Student: The target is a DUF503 domain-containing protein, with this sequence: MPIGKLTIELSIPHAQSLKDRRQVVRSLKDKLRHAFNASVAEMNEGGTLWNQATLCVAVISSSTQSVAQHLESIDKAASRIASTLSAEIADSYAEILSD

The starting minibinder is: SIQILKLMAVYIAKLQKLGVSKKDALAIIEEAIEEAKKIQIERGQYNPKEGPLPMNLRLFREIVKEVARKYGYEPTDDIVSAFTQLGILAFAMQ

Structure prediction before any mutation:
């Protein structure tokens, strides 16, 4: 059963506090969870910069083609959602975890 | 695996229906993967001691656009998406 992993490097240039950062990160995580059958976690949430965050998204799918399509769809959706939060995706990384 | 190879052939056929010859589709994906790996290594986005290189999606899309234009194709959203999904599969085979 193929598993897909998407790592999202989020930029939050307007953040002036941990509260600002938390609001953006929480909203993106919640929207991705609700829009996709995906697990979403923040990596290194004790990080030092208020204007950056790293999210990890994991999906399980019935086929490898479906995983590749889901990863691209989630990445595109994450870009749109981030824009509504005055944030952007600086980089994103996709991989398929086989067996 | 043989399932991934069969799926790569499906994406090549999809690109042919979008107007990209099989020869050019194979050349474009090979060149795009090589360029993406090179840039990701230069940026420190790959550590060979940690296993297979994950694909930088945003970088890969831009590389596909540039390489497709080099071969004379307009990089429409459908073409770029087909190459991107093909690239995800190809990176999984690394």
């Amino acid at each position: 059963m193929p598993i897909g992993k998407l790592t999202i490097e989020l930029s939050i240039p307007h953040a002036q506090s941990l509260k600002d950062r938390r609001q953006v990160v929480r909203s993106l995580k919640d929207k991705l969870r609700h829009a996709f059958n995906a697990s979403v976690a923040e990596m290194n949430e004790g990080g030092t910069l208020w204007n950056q965050a790293t999210l990890c998204v994991a999906v399980i799918s019935s086929s490898t083609q479906s995983v590749a399509q889901h990863l691209e769809s989630i990445d595109k959706a994450a870009s749109r959602i981030a824009s509504t939060l005055s944030a952007e995706i600086a980089d994103s990384y996709a991989e398929i975890l086989s067996d | 695996s043989i399932q991934i190879l069969k799926l790569m052939a499906v994406y090549i056929a999809k690109l042919q229906k979008l107007g990209v010859s099989k020869k050019d589709a194979l050349a474009i994906i090979e060149e795009a993967i090589e360029e993406a790996k090179k840039i990701q290594i230069e940026r420190g986005q790959y550590n060979p001691k940690e296993g297979p290189l994950p694909m930088n999606l945003r970088l890969f899309r831009e590389i596909v656009k540039e390489v497709a234009r080099k071969y004379g194709y307009e990089p429409t959203d459908d073409i770029v998406s087909a190459f991107t999904q093909l690239g995800i599969l190809a990176f999984a085979m690394q």

Tutor: The structures here are modeled, and every effect on binding is a prediction drawn from them, not a measurement.

Student: Is the first trial, I4S+Q45E+N47D, predicted to give a better binder than the start?

Tutor: Yes, predicted better, and it becomes the baseline. In a binder loop, E45 keeps the hydrogen bond and packing that Q45 has with target Y93, while position 47 stays out of contact. S4 in helix 1 loses a faint touch on target T64, which binder L89 now packs against. These small shifts don't reveal which mutation helps.

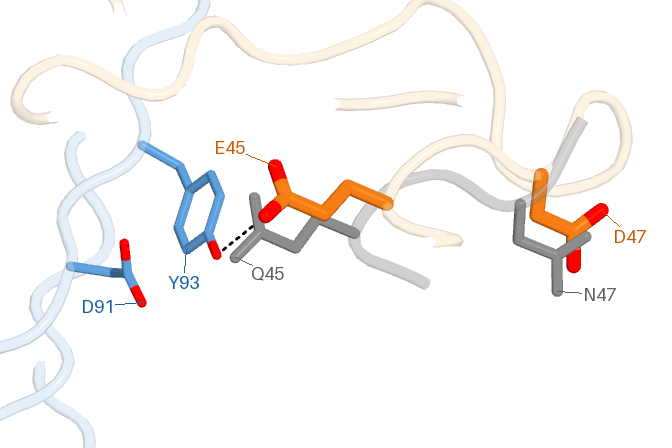
Q45E and N47D with target D91 and Y93, showing old side chains in gray, new ones in orange and target residues in blue. Dashes in these pictures mark polar contacts in a single prediction; only those that persist from model to model count as bonds in the text.

Student: Does Y11T make it bind the target better?

Tutor: No, predicted binding stays about the same. Y11 in helix 1 rests against target Q65, which the shorter threonine only grazes. Binder V10 replaces L7 against Q65, and binder R61 gains a salt bridge to target E72, so gains may offset losses.

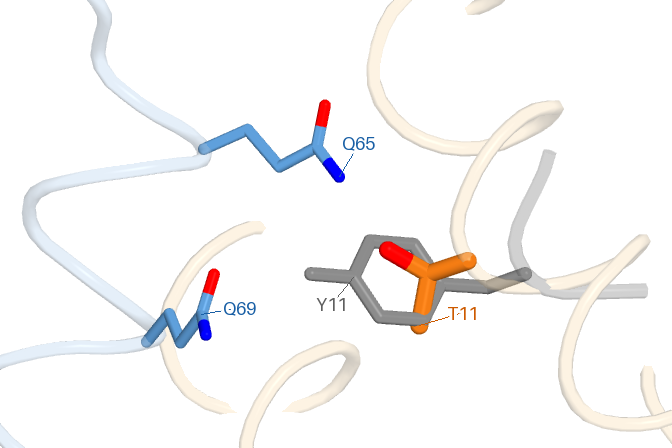
Y11T with target Q65 and Q69.

Student: How does I88W affect the thermodynamic favorability of binding?

Tutor: It is predicted to drop sharply. I88 in helix 4 sits against a hydrophobic patch of target A68, L71, A94 and I96. Tryptophan keeps those contacts and adds target E95, but neighboring binder L89 loses target T64 and A68. The large ring probably crowds the site and keeps the helix from seating properly.

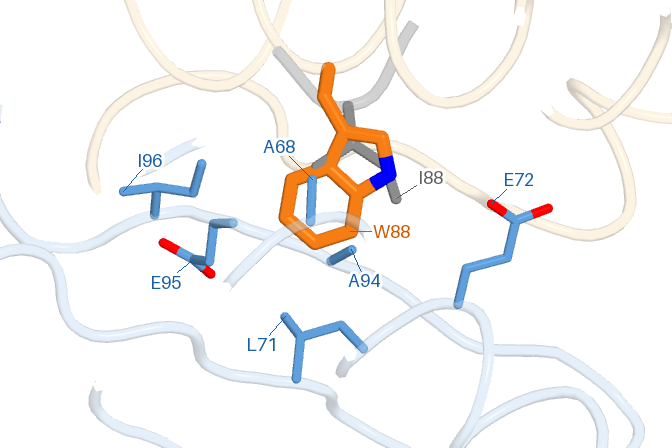
I88W among target A68, L71, E72, A94, E95 and I96.

Student: Is V10S likely to reinforce the interaction?

Tutor: No, the prediction leaves it as is. Valine and serine at this helix 1 position both just brush target Q65, so the polar swap seems to have little packing to disturb.

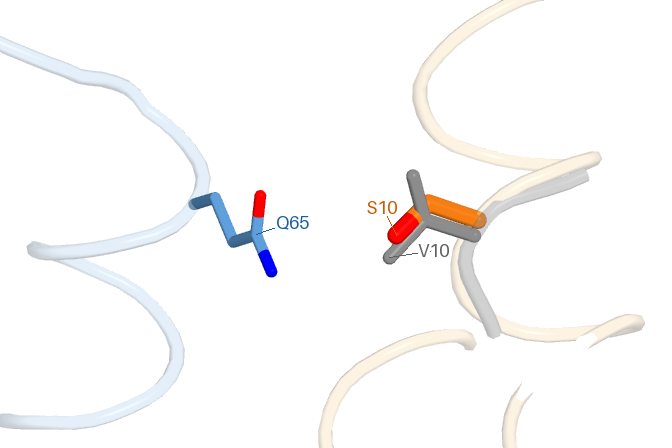
V10S beside target Q65.

Student: Is K23E likely to make the binder stickier?

Tutor: No, its grip is expected to be unchanged. The mutation reverses a charge in helix 2, but neither side chain makes lasting contact with the target.

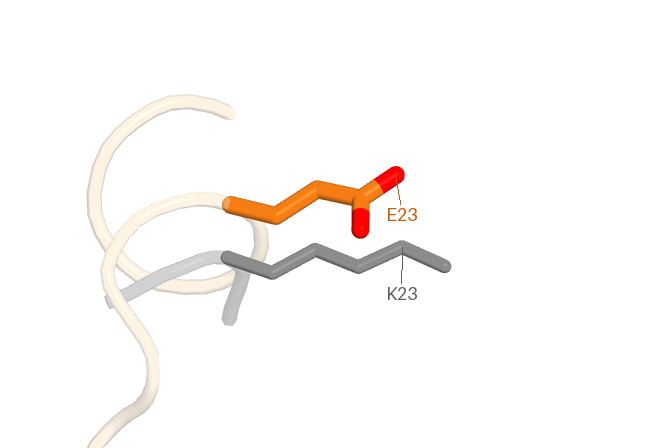
K23E, with no target residue near enough to draw.

Student: Is the Y11G variant predicted to be the better binder?

Tutor: No, predicted comparable. Glycine gives up the contact with target Q65 entirely, while binder R61 again picks up target E72. The aromatic ring appears dispensable.

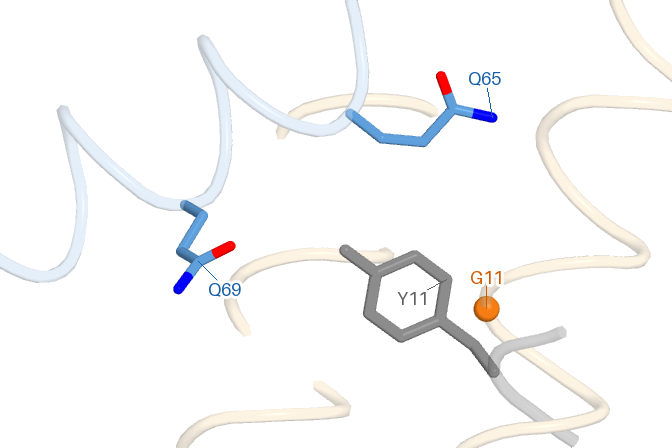
Y11G with target Q65 and Q69.

Student: Does L57K improve binding?

Tutor: No, it is predicted to bind far worse. L57 in helix 3 packs against target D75 and A94, and its backbone hydrogen-bonds to the backbone of target S92. The lysine variant has no reliable bound arrangement, so its contacts are unknown. Even with an aspartate nearby, burying a charge in place of leucine is plausibly costly.

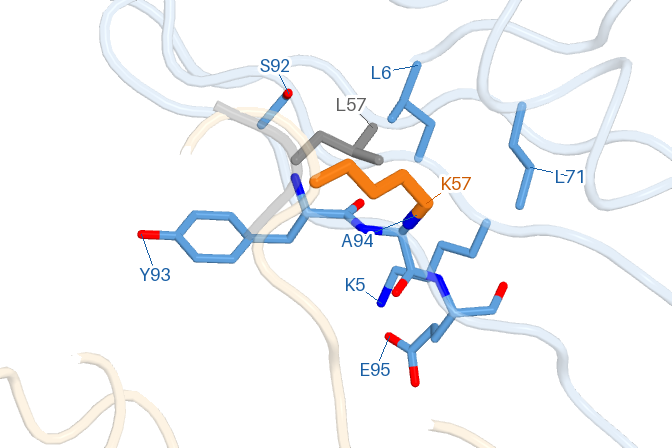
L57K laid onto the baseline's pose, with target residues including L6, L71, S92 and A94.

Student: What does M55L do to the favorability of binding?

Tutor: It goes up in the prediction, and L55 joins the baseline. Both residues at this loop position form the same backbone hydrogen bond with target A94, in a strand. The contacts don't explain the gain, though the less flexible leucine might steady the loop.

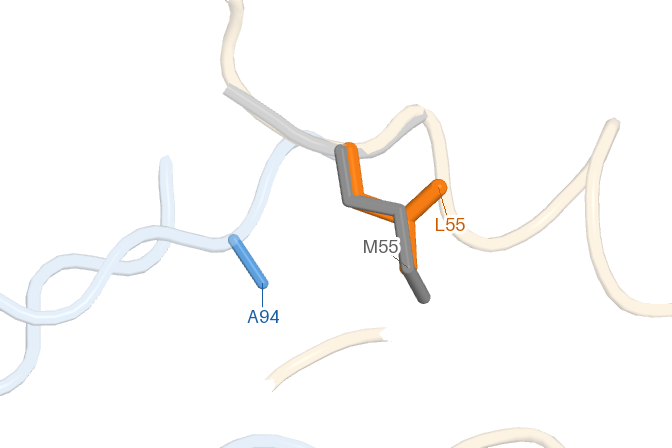
M55L next to target A94.

Student: Is the interaction likely to be reinforced by L55R+L57P+S81E?

Tutor: No, it is predicted to be badly undermined, and the variant cannot be placed on the target with confidence. Proline lacks an amide hydrogen and restricts the backbone, which could break L57's pairing with target S92. S81 in helix 4 hydrogen-bonds to target E72, which could repel a glutamate. Arginine adds charge where L55 pairs with target A94. Any of these might contribute.

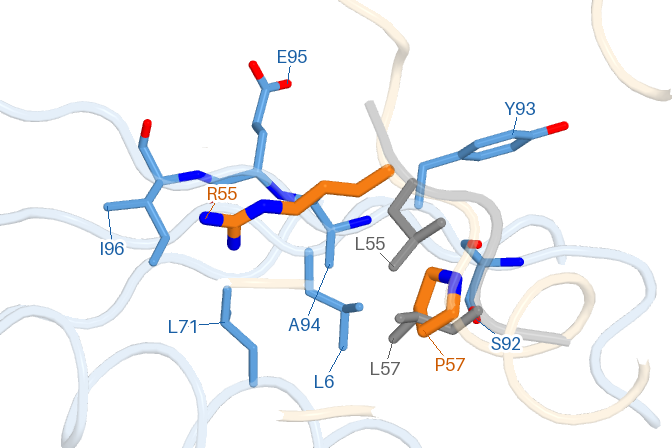
L55R and L57P laid onto the baseline's pose, with target residues including L71, S92, Y93 and A94.

Student: Would S4I+L7A+Y11K+E45Q make the binder stickier?

Tutor: Yes, predicted stickier, and this is the new baseline. The restored I4 packs against target D99, as does binder Q3, while binder S1 hydrogen-bonds to it. The small A7 lies against target T64 and Q65. Binder V10 and K11 also pack against Q65, with K11 hydrogen-bonding to its backbone, though binder I88 loses target A68.

Returning to Q45 keeps the contacts with target Y93 and removes a negative charge close to target D91. A better-seated helix 1 and less repulsion are both plausible, but the trial doesn't separate them.

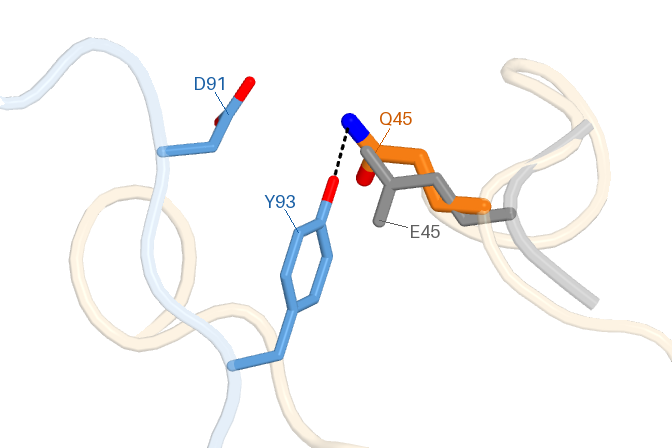
E45Q with target D91 and Y93.

Student: Is L53F predicted to give a better binder?

Tutor: No, predicted comparable. This loop residue only skims target E95, and the larger ring finds nothing more to pack against.

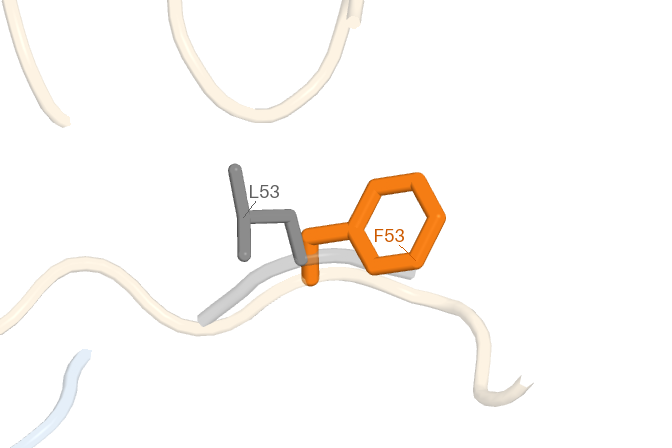
L53F, with no target residue close enough to be shown.

Student: Does binding go up with L55I?

Tutor: No, computed binding stays about level. Isoleucine retains the backbone bond to target A94 and also packs against it, while binder L89 loses target T64. Either branched isomer seems to suit the loop.

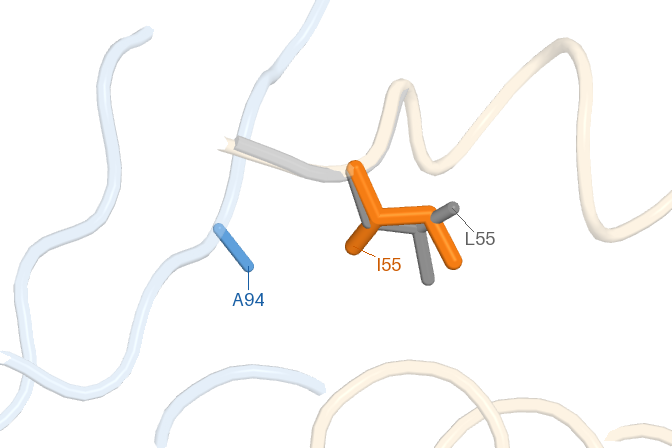
L55I next to target A94.

Student: How is the favorability of binding affected by Q3N+I4N+K11T+P52H?

Tutor: It is essentially unaffected in the prediction. N3 stays against target D99 and adds a hydrogen bond to its backbone, but N4 only grazes target T64 and D99. T11 loses the bond to target Q65, and H52, like the loop proline, hardly reaches target E95. Binder I88 regains target A68. The changes may cancel, or each may matter little.

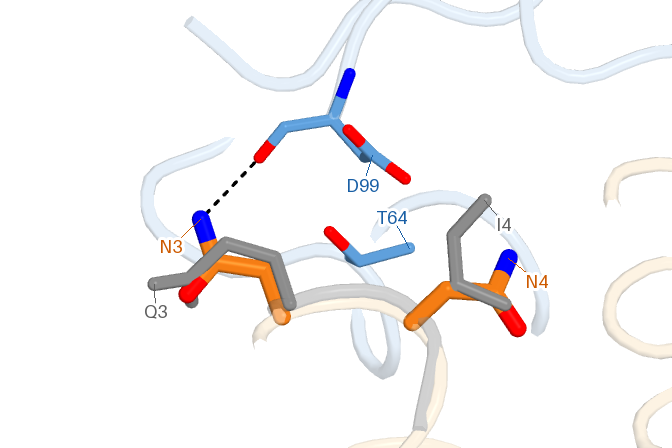
Q3N and I4N with target T64 and D99.

Student: Would N56S reinforce the interaction?

Tutor: No, it is expected to stay as is. Like asparagine, serine in this loop hydrogen-bonds to target D91 and lies against target Y93, so the smaller polar group appears to do the same job.

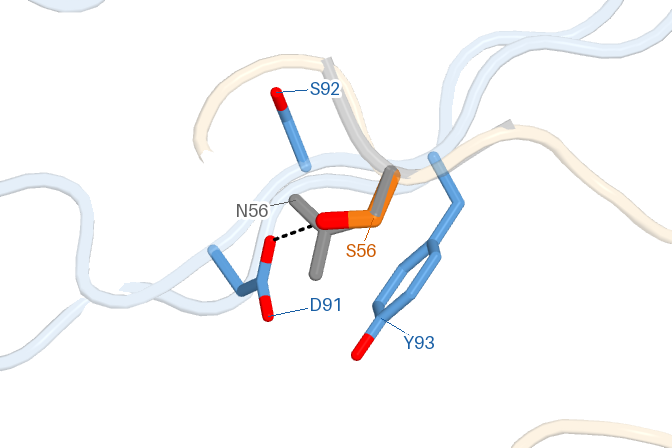
N56S with target D91, S92 and Y93.

Student: Is S1V+Q45M+L55A+N56H likely to make it stickier?

Tutor: No, predicted far less sticky. V1 loses the hydrogen bond to target D99, and binder Q3 and I4 come off that residue too. M45, lacking glutamine's amide, gives up target Y93 and merely brushes target D91. A55 keeps the backbone bond to target A94, and H56 keeps the contacts with D91 and Y93. The visible losses point to positions 1 and 45, but no mutation is tested alone.

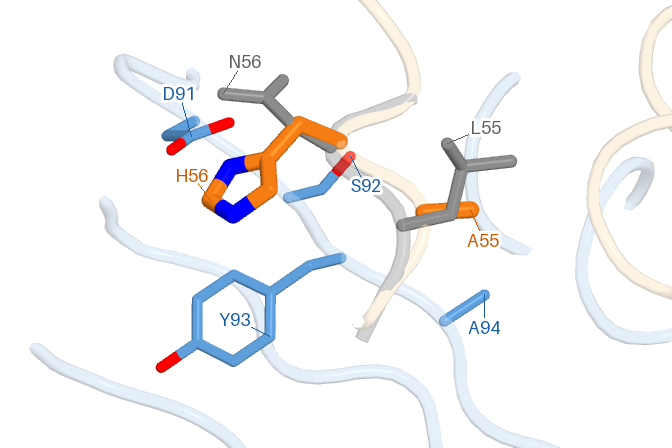
N56H and L55A with target D91, S92, Y93 and A94.

Student: Is the K11M variant predicted to bind better?

Tutor: No, predicted comparable. Methionine still packs against target Q65 but drops the hydrogen bond to its backbone, suggesting that this bond adds little by itself.

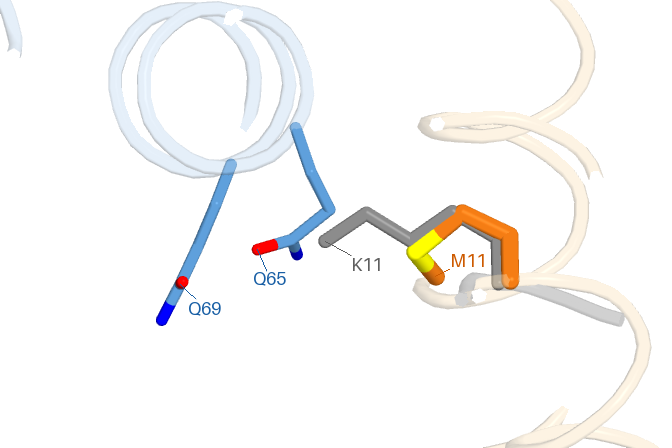
K11M with target Q65 and Q69.

Student: Does K11Y+R58E+I88V make it bind better?

Tutor: No, predicted binding is far worse, and the binder shifts on the target. Y11 meets target L97 instead of Q65. E58 in helix 3 loses arginine's hold on target I89, and V88 leaves target L71, A94 and I96 for M43 and C56. The contacts with target D99 also go. Glutamate may be repelled near target D91, and valine may underfill the hydrophobic patch, but their effects can't be separated.

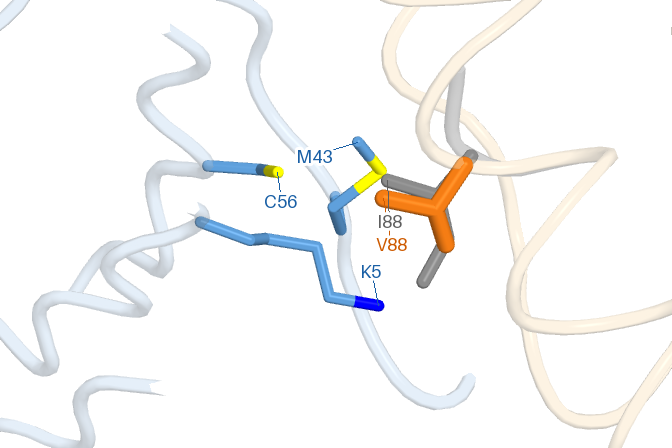
I88V with the old binder laid onto the new pose, beside target K5, M43 and C56.

Student: How does R58I affect the favorability of binding?

Tutor: It is predicted to be about the same. R58 packs against target I89 and hydrogen-bonds to its backbone, whereas isoleucine rests against target D91. Neither that bond nor the positive charge seems essential.

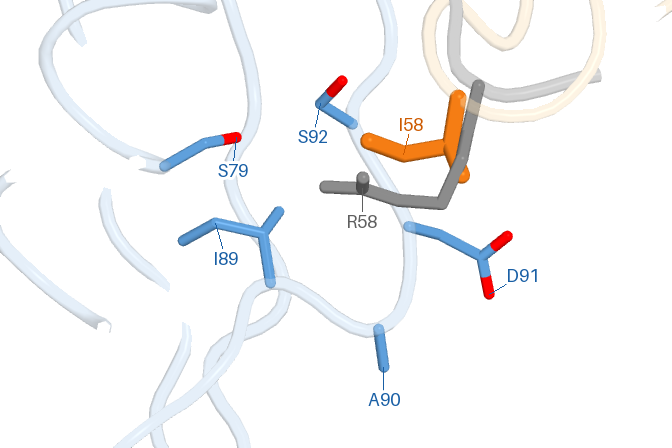
R58I with target S79, I89, A90, D91 and S92.

Student: Which design comes out best overall?

Tutor: The baseline set by S4I+L7A+Y11K+E45Q, predicted to bind far better than the start. With positions 4 and 45 restored, its net mutations are L7A+Y11K+N47D+M55L: SIQILKAMAVKIAKLQKLGVSKKDALAIIEEAIEEAKKIQIERGQYDPKEGPLPLNLRLFREIVKEVARKYGYEPTDDIVSAFTQLGILAFAMQ

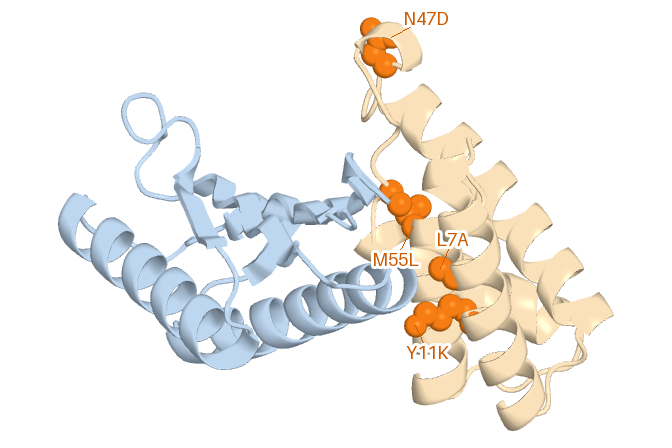
The final complex, with the target pale blue, the binder pale orange and side chains that differ from the start as orange spheres.

Student: What does this target want from a binder?

Tutor: The predictions favor medium-sized aliphatic side chains at binder L57 and I88, along with backbone pairing from positions 55 and 57 to target A94 and S92. Leucine is favored over methionine at 55, and isoleucine does about as well. Polar binder residues, Q45 and asparagine or serine at 56, meet target Y93 and D91.

Binder R61, S81 and Q85 supply salt bridges or hydrogen bonds to the acidic patch of target E72 and D75, though none is varied alone. In the best design, helix 1 sets a small A7 against target T64 and Q65, and the binder's N-terminus holds target D99. Binder positions 10, 11, 23 and 53 tolerate the single mutations tried, and 58 accepts isoleucine.

The predictions argue most clearly against lysine at 57 and tryptophan at 88. More tentatively, since these come in combinations, they disfavor proline at 57, glutamate at 58 or 81, valine at 88, and nonpolar replacements at 1 and 45.